Target: DUF952 domain-containing protein from Mesangiospermae.

Target sequence: MEEASETKKKAKWVYRISAQAEWEELQHKGFTHGGDLDRTTGCIHLSDLDQVKMTLATFFAGREDLYLLQIDAAKLGEGLVYESADGTNYFPHFYGPEKSFVPLQLDTVVKAEKVDLIDGNFNLPTHTPEATTTTTTNARGRISV

Starting minibinder sequence: QNLLYSPEELARMLREIGGAEPGSEEWRRLRRKYRPAIRELKELFENGPESARNVPAIMRAAQ

Predicted starting complex, target first:
């Protein structure tokens, strides 16, 4: 069935800024209900690639225990919903059916990379487009442009 | 700020709900108990960087 073809372009990738403990849980159990914010709000909060740097600076300043997970948006399917509280800033969120709270699955993660904090700044050369060039990730996660 | 809940109250909510098993009766009860505060937290988080500047302190306090 192909009814979704009428909608706008869908992102190929979405991103999870994950605490190390959450990433370890995800690897060990195969799934995670995220952190306290996700559990409280009842959905998994995600980011588009161009939102990652701002999200790190706003919500994760100074953290040295973070991983950036690249997630296959197609595997999230209809559960991937862009939402905004005020119609201005839209962020991807992951829900189960009828906006239920379901965990994020390990098999949706195509790459995980530790987020480095260098001189008080987050350094994301392999994932972030803020270097004004498209970063291409191969199976080894090491292609920069 | 015109917030109904203090950062400490929001942090307590985060710890309590975060400590409950997702999907359990306790988790559902706590989310019902705190529904207005959950709404306020979502608005803080989703209204952009300037309105969200208190969120990092709330998240740290919930840890």
């Amino acid at each position: 069935m192909e009814e979704a073809s009428e909608t706008k372009k869908k992102a190929k990738w979405v991103y999870r800024i994950s605490a190390q403990a959450e990433w370890e849980e995800l690897q060990h159990k195969g799934f995670t209900h995220g952190g306290d914010l996700d559990r409280t709000t009842g959905c998994i909060h995600l980011s588009d690639l161009d939102q990652v740097k701002m999200t790190l600076a706003t919500f994760f300043a100074g953290r040295e225990d973070l991983y950036l997970l690249q997630i296959d948006a197609a595997k999230l399917g209809e559960g991937l919903v862009y939402e905004s509280a005020d119609g201005t800033n839209y962020f991807p969120h992951f829900y189960g059916p009828e906006k239920s709270f379901v965990p994020l699955q390990l098999d949706t993660v195509v790459k995980a990379e530790k987020v480095d904090l260098i001189d008080g700044n987050f350094n994301l050369p392999t994932h972030t487009p803020e270097a004004t060039t498209t970063t291409t990730t191969n199976a080894r996660g090491r292609i920069s442009v | 700020q015109n917030l109904l809940y203090s950062p400490e109250e929001l942090a307590r909510m985060l710890r309590e709900i975060g400590g409950a098993e997702p999907g359990s009766e306790e988790w559902r009860r706590l989310r019902r108990k705190y529904r207005p505060a959950i709404r306020e937290l979502k608005e803080l988080f989703e209204n952009g960087p300037e309105s969200a500047r208190n969120v990092p302190a709330i998240m740290r306090a919930a840890q």

All structures and binding effects were computed, and none was measured.

Design 1 carried F45Y+A52G+V55A, with the starting binder as the reference. All three original residues lay against target Phe59, and binder Phe45 also met target Leu37 and His45. The variant was predicted to bind more weakly than the reference and was set aside. Tyr45 and Ala55 kept the same partners, while Gly52 made no lasting contact. Thinner nonpolar cover over target Phe59 may explain the loss, though the mutations were not separated.

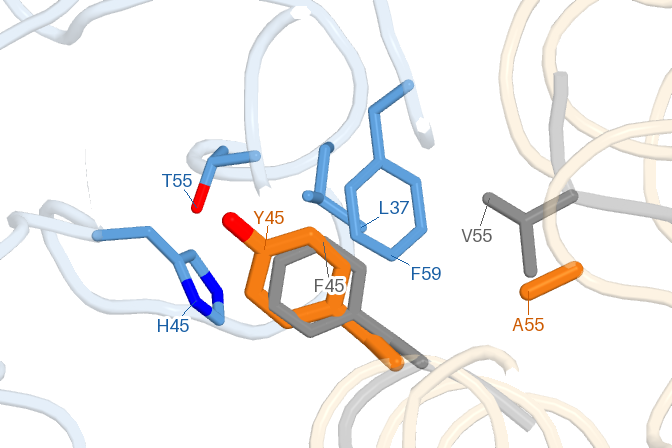
F45Y and V55A near target Leu37, His45 and Phe59, with old side chains in gray, new ones in orange and target residues in blue. Only one of the repeated predictions is pictured each time, with dashes for its possible hydrogen bonds; the text counts only contacts that most of the models share.

Design 2 carried F45I, replacing the helix 2 ring that touched target Leu37, His45 and Phe59. The modelled grip on the target tightened greatly, and this design became the reference. Ile45 still met target Leu37 and Phe59 but no longer His45. Since it gained no partner, the benefit probably came from shape, with a compact, branched side chain fitting this patch more easily than a ring.

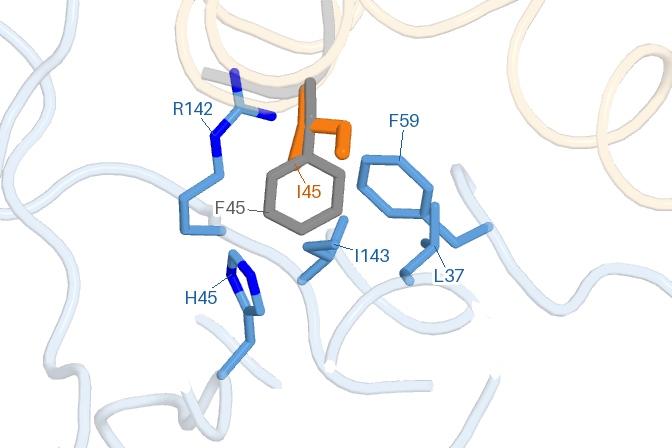
F45I beside target Leu37, His45 and Phe59.

Design 3 carried P22S+E43G+I45L. Binder Pro22, in a loop, rested on target His33, Arg39 and Phe101; binder Glu43 grazed target Ala85; and binder Ile45 met target Leu37 and Phe59. Predicted affinity was sharply down, and the reference stood. Ser22, Gly43 and Leu45 kept those neighbours, and target Arg39 gained hydrogen bonds to the serine and the backbone of binder Gly18 and Ala20. The contacts did not explain the loss, although removing a proline and putting glycine in a helix could both make the binder floppier.

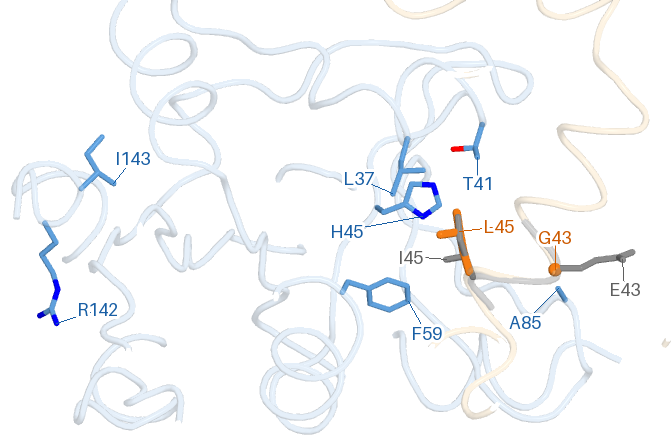
I45L and E43G with target Leu37, Phe59 and Ala85.

Design 4 carried R31T+I45F+E46Y. Binder Arg31 hydrogen-bonded to the backbone of target Thr40 and Thr41, binder Ile45 met target Leu37 and Phe59, and binder Glu46 hydrogen-bonded to target His93 and the Ala85 backbone. The mutations made predicted binding far weaker and were dropped. The binder could not be placed reliably, so there were no new contacts to read. Undoing F45I probably contributed, but the share of each mutation was unknown.

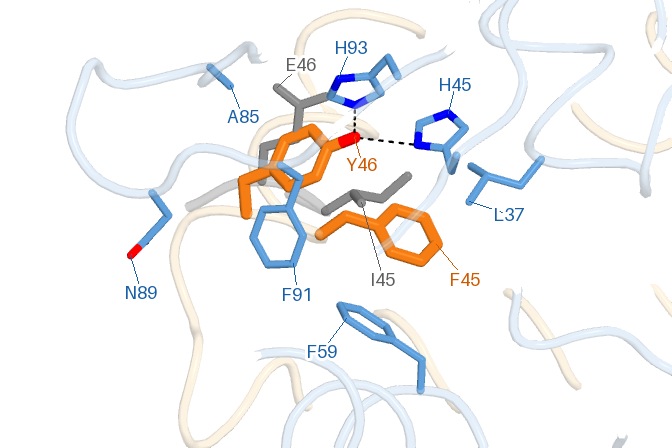
E46Y and I45F with target Leu37, Phe59, Ala85 and His93.

Design 5 carried R31E alone, at the helix 2 arginine that bonded to the backbone of target Thr40 and Thr41. The predicted outcome was a large loss of affinity, leaving the reference unchanged. No trustworthy bound structure emerged. Arginine can donate hydrogen bonds to backbone carbonyls, whereas glutamate cannot and tends to repel them, so the mutation likely removed an anchor.

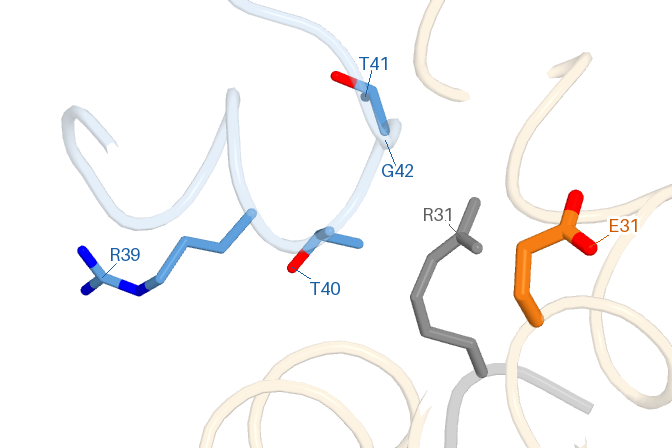
R31E beside target Arg39, Thr40, Thr41 and Gly42.

Design 6 carried E46Y. The binder's glutamate had hydrogen-bonded to target His93 and the Ala85 backbone. In this variant the computed association was weaker than in the reference, which was retained. Tyr46 kept a hydrogen bond to target His93 and lay against it, His45 and Ala85. However, binder Asn47 lost its packing with target Asp86, as did binder Pro49 with target Met54, suggesting that the ring fitted at its neighbours' expense.

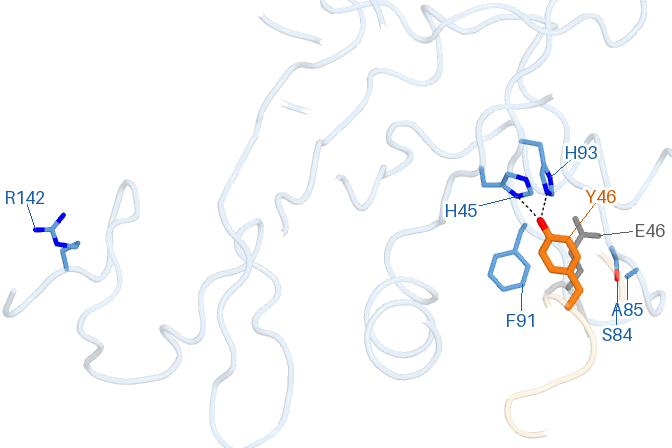
E46Y among target His45, Ala85 and His93.

Design 7 carried I38L, at a helix 2 residue that only brushed target Thr40 and Thr41. The predicted grip loosened greatly, and the mutation was discarded. Leu38 actually sat more fully against both threonines, so the contacts offered no explanation. The branching of isoleucine close to the backbone may matter for how this helix seats.

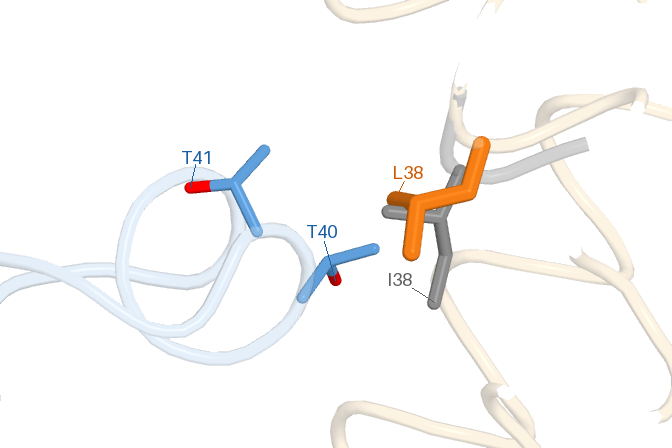
I38L next to target Thr40 and Thr41.

Design 8 carried I45W, where the isoleucine touched target Leu37 and Phe59. Computed affinity fell steeply, and Ile45 stayed. Trp45 kept both partners and reached target Phe60, and binder Ile38 settled onto target Thr41. In helix 3, though, binder Pro49 and Pro56 lost target Met54 and Phe59, respectively. The large ring probably wedged that helix away, consistent with isoleucine having outranked phenylalanine here.

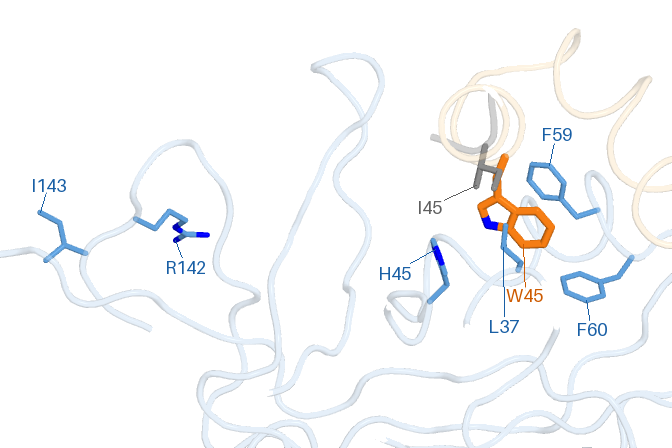
I45W with target Leu37, Phe59 and Phe60.

Design 9 carried E46R, reversing the charge of the residue bonded to target His93 and the Ala85 backbone. This made essentially no difference to predicted binding, and the reference was kept. Arg46 still bonded to target His93, lost the Ala85 bond and formed a salt bridge with target Glu83. The exchange may have been roughly even, and the position apparently did not need a negative charge.

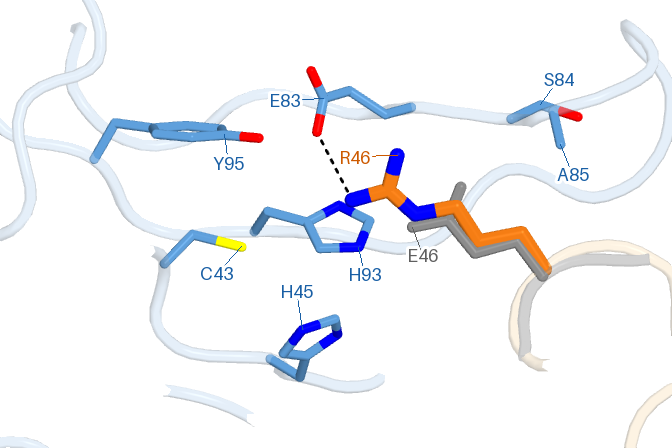
E46R near target Glu83, Ala85 and His93.

Design 10 carried N47R. The asparagine, at the end of binder helix 2, lay against target Asp86 and hydrogen-bonded to its backbone. The prediction was no appreciable change in affinity, and the mutation was not adopted. Arg47 only skimmed target Asp86 and Asn89, while binder Lys42 gained a salt bridge with target Glu83. Either that bridge compensated or the asparagine had contributed little.

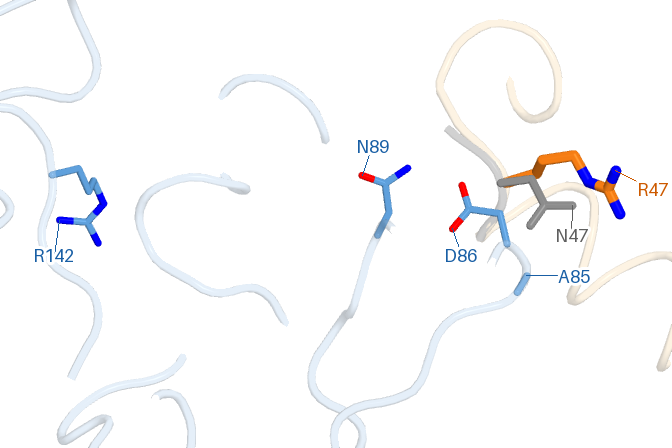
N47R near target Ala85, Asp86 and Asn89.

Design 11 carried P22L+E46S+G48H. Binder Pro22 rested on target His33, Arg39 and Phe101; binder Glu46 bonded to target Ala85 and His93; and binder Gly48, in a loop, just reached target Asn89. The variant was expected to bind far more weakly than the reference and was dropped. Its position on the target was uncertain. Proline and glycine often set the shape of turns, so replacing both may have disturbed the fold, but no single cause could be assigned.

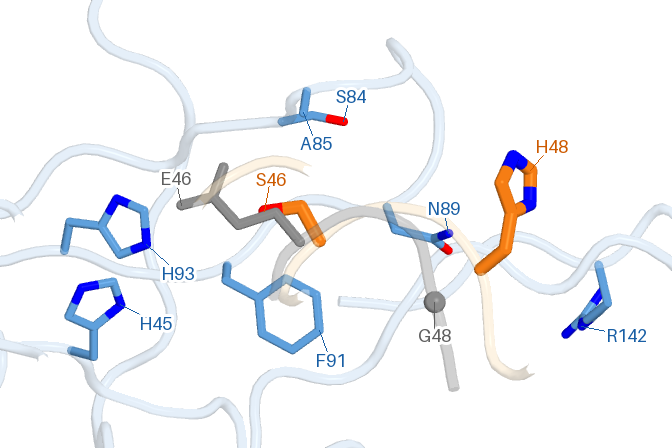
E46S and G48H with target Ala85, Asn89 and His93.

Design 12 carried R31N+K42T+I45D, all in helix 2. On the target, the arginine had bonded to the Thr40 and Thr41 backbone, the lysine had leaned on Thr41, and the isoleucine had met Leu37 and Phe59. The modelled grip loosened severely, so the reference held. No dependable binding mode was found. Shortening the arginine and pressing a charge into a nonpolar patch were both plausible causes.

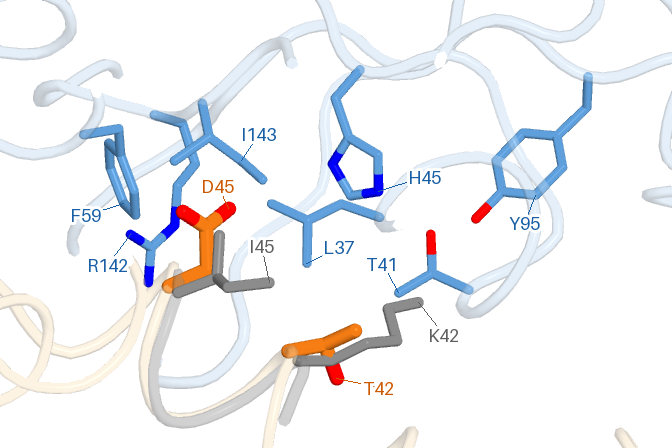
I45D and K42T laid onto the reference pose, with target Leu37, Thr41 and Phe59.

Design 13 carried L14F+L44M+E46R. Binder Leu14, in helix 1, touched target Asp36 and Thr40; binder Leu44 had no consistent target partner; and binder Glu46 bonded to target Ala85 and His93. Predicted affinity was down, and the set was not kept. Phe14 added target Leu37, Met44 remained without a partner, and Arg46 again paired with target Glu83 and His93. Binder Met59 also gained target Asp36. Because E46R alone had been neutral, the cost more likely came from the bulk of Phe14, from Met44 or from the combination.

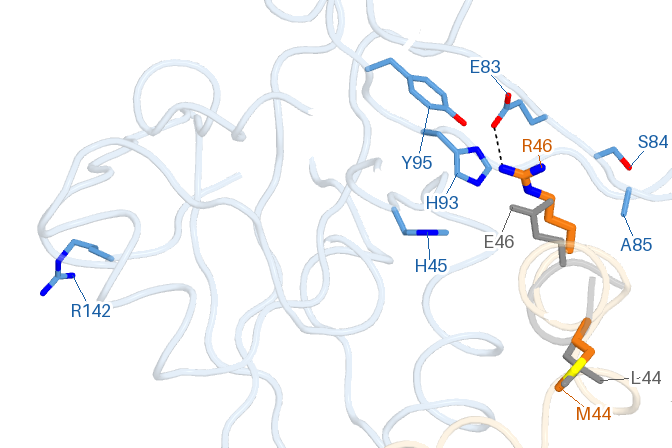
E46R and L44M with target Glu83, Ser84, Ala85 and His93.

Design 14 carried L41V, at a helix 2 leucine that sat against target Leu37. The mutation made computed binding much weaker and was rejected. Val41 hardly reached that residue, and binder Pro56 and Met59 lost target Phe59 and Leu37, respectively, although the backbone of binder Gly18 gained a hydrogen bond to target Arg39. Leucine's extra length seemed to hold the nonpolar cluster together.

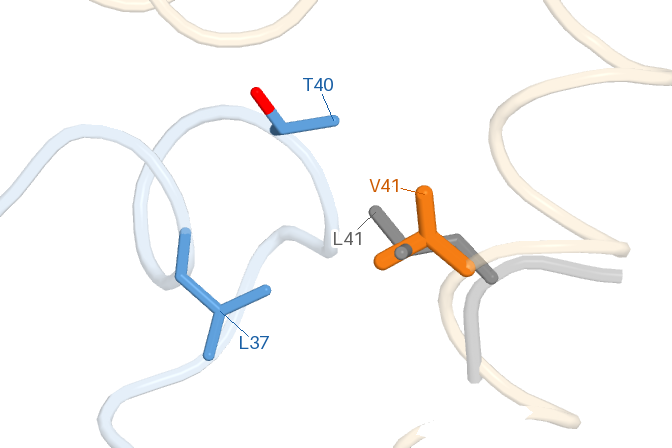
L41V beside target Leu37 and Thr40.

Design 15 carried I38T+K42R+E46K. On the target, the isoleucine had brushed Thr40 and Thr41, the lysine had leaned on Thr41, and the glutamate had bonded to Ala85 and His93. A large loss of affinity was predicted, and the reference remained. The complex was too uncertain for its contacts to be read. Given the result for I38L, the change at binder position 38 was a reasonable suspect, though it was not isolated.

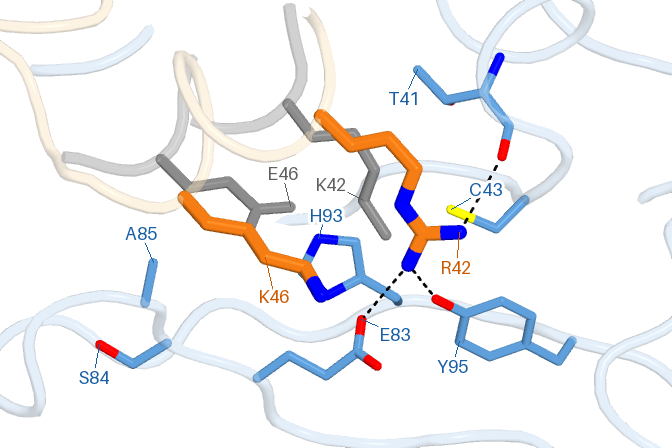
E46K and K42R with target Thr41, Glu83, Ala85 and His93.

Design 16 carried I38F+L41H+K42R. Binder Ile38 lightly touched target Thr40 and Thr41, binder Leu41 met target Leu37, and binder Lys42 met target Thr41. The modelled association was far weaker than in the reference, and nothing was carried forward. No credible placement was obtained. Rings at two positions already sensitive to small changes may have spoiled the fit of helix 2.

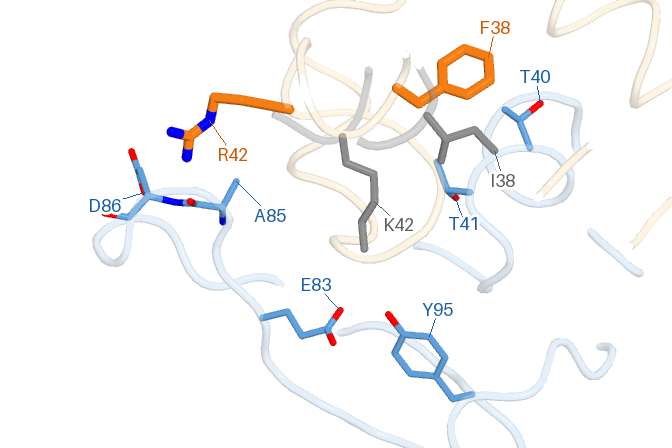
K42R and I38F laid onto the reference pose, with target Thr40, Thr41, Glu83 and Tyr95.

Design 17 carried P22I, at the loop proline resting on target His33, Arg39 and Phe101. The predicted grip loosened, and the proline stayed. Ile22 touched the same residues, and binder Lys42 gained a salt bridge with target Glu83, so lost contacts were not the explanation. Proline's rigid backbone may help to shape the loop before binding.

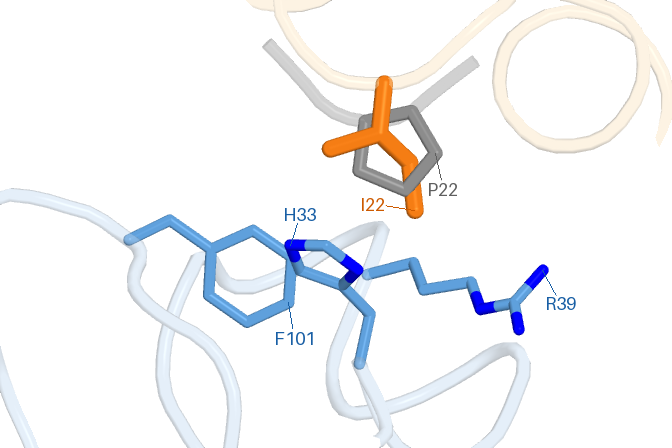
P22I against target His33, Arg39 and Phe101.

Design 18 carried G18R, at a helix 1 glycine in only marginal contact with target Asp36. Predicted affinity was up, and this design, holding F45I+G18R, became the reference. Arg18 formed a salt bridge with target Asp36. Binder Ile17 took over from binder Pro22 against target Arg39, and binder Leu41 gained target Thr40. The charge pair was the likely benefit, perhaps helped by arginine favoring a helix more than glycine does.

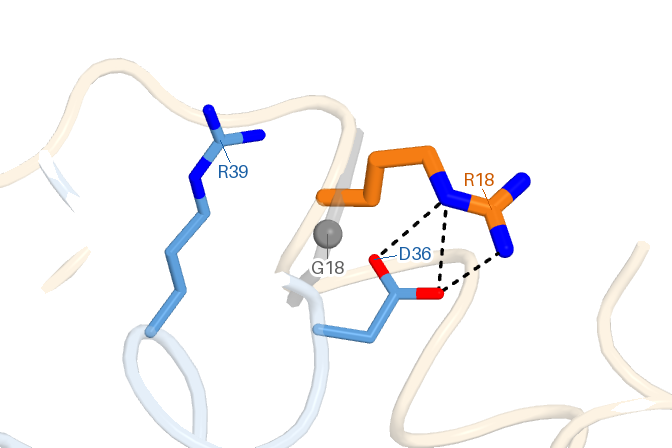
G18R near target Asp36 and Arg39.

Design 19 carried L14I+E46L+P56R. In the reference, binder Leu14 touched target Asp36 and Thr40, binder Glu46 bonded to target His93, and binder Pro56 lay on target Phe59. Together the mutations made predicted binding stronger, and all were kept. Ile14 retained only target Asp36, Leu46 nestled against target Ser84, Ala85 and Phe91, and Arg56 hydrogen-bonded to the backbone of target Thr58. Binder Lys42 gained a salt bridge with target Glu83 and a hydrogen bond to target Tyr95, and binder Leu41 reached target Thr41. Meanwhile, binder Ile45 and Ala52 left target Phe59, and binder Ile17 left target Arg39. Removing an acid near target Glu83 and a proline from helix 3 could each have helped, but the gain belonged to the set.

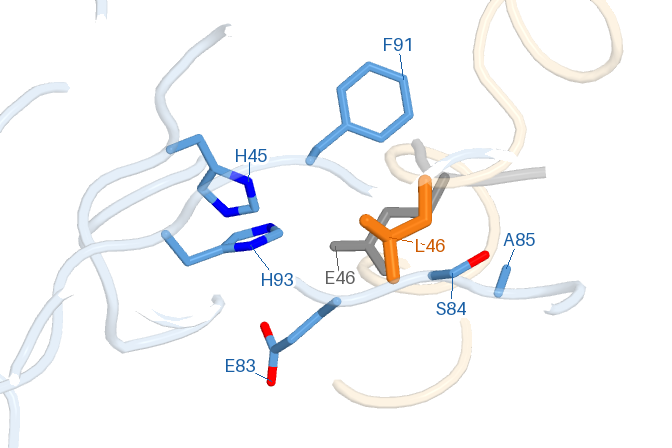
E46L among target Glu83, Ser84, Ala85 and Phe91.

Design 19 was the best overall, with L14I+G18R+F45I+E46L+P56R relative to the start. It was predicted to bind far more strongly than the starting binder, and its interface was modelled with confidence.

Final sequence: QNLLYSPEELARMIREIRGAEPGSEEWRRLRRKYRPAIRELKELILNGPESARNVRAIMRAAQ

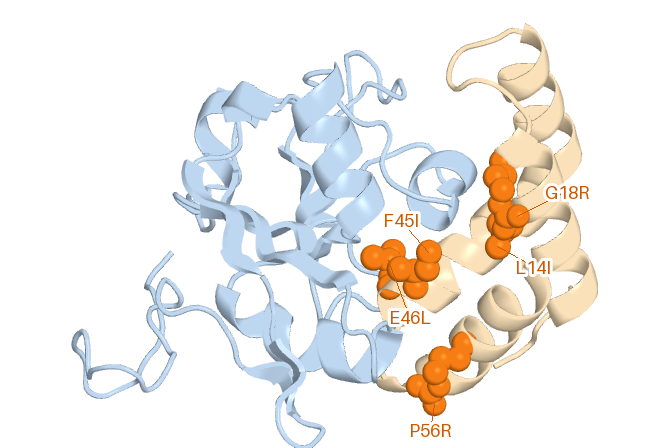
The whole final complex, with the target in pale blue, the binder in pale orange and side chains that differ from the start as orange spheres.

Overall, the predictions favored closely fitted aliphatic side chains along binder helix 2: Ile38 against target Thr40, Leu41 against target Leu37, Thr40 and Thr41, and Ile45 against target Leu37 and His45. They also favored keeping binder Arg31 as a hydrogen-bond donor to the backbone of those threonines, and binder Pro22 as a rigid loop residue on target His33, Arg39 and Phe101. Binder Trp27, Pro49 and Met59 contacted the target as well but were never varied.

Around that core, the favored design set positive charges opposite target acids, with binder Arg18 at target Asp36 and binder Lys42 at target Glu83, and kept binder Val55 on target Phe59. Binder Ile14, a nonpolar Leu46 beside target Phe91 and an Arg56 bonded to the target backbone were supported only as a group. The predictions disfavored aromatic rings at binder position 45, tyrosine at 46, an acid at 31, a shorter side chain at 41, replacement of the proline at 22, and even the small step from isoleucine to leucine at 38. Added contacts often came with weaker predicted binding, so fit appeared to matter more than how much of the target a side chain touched.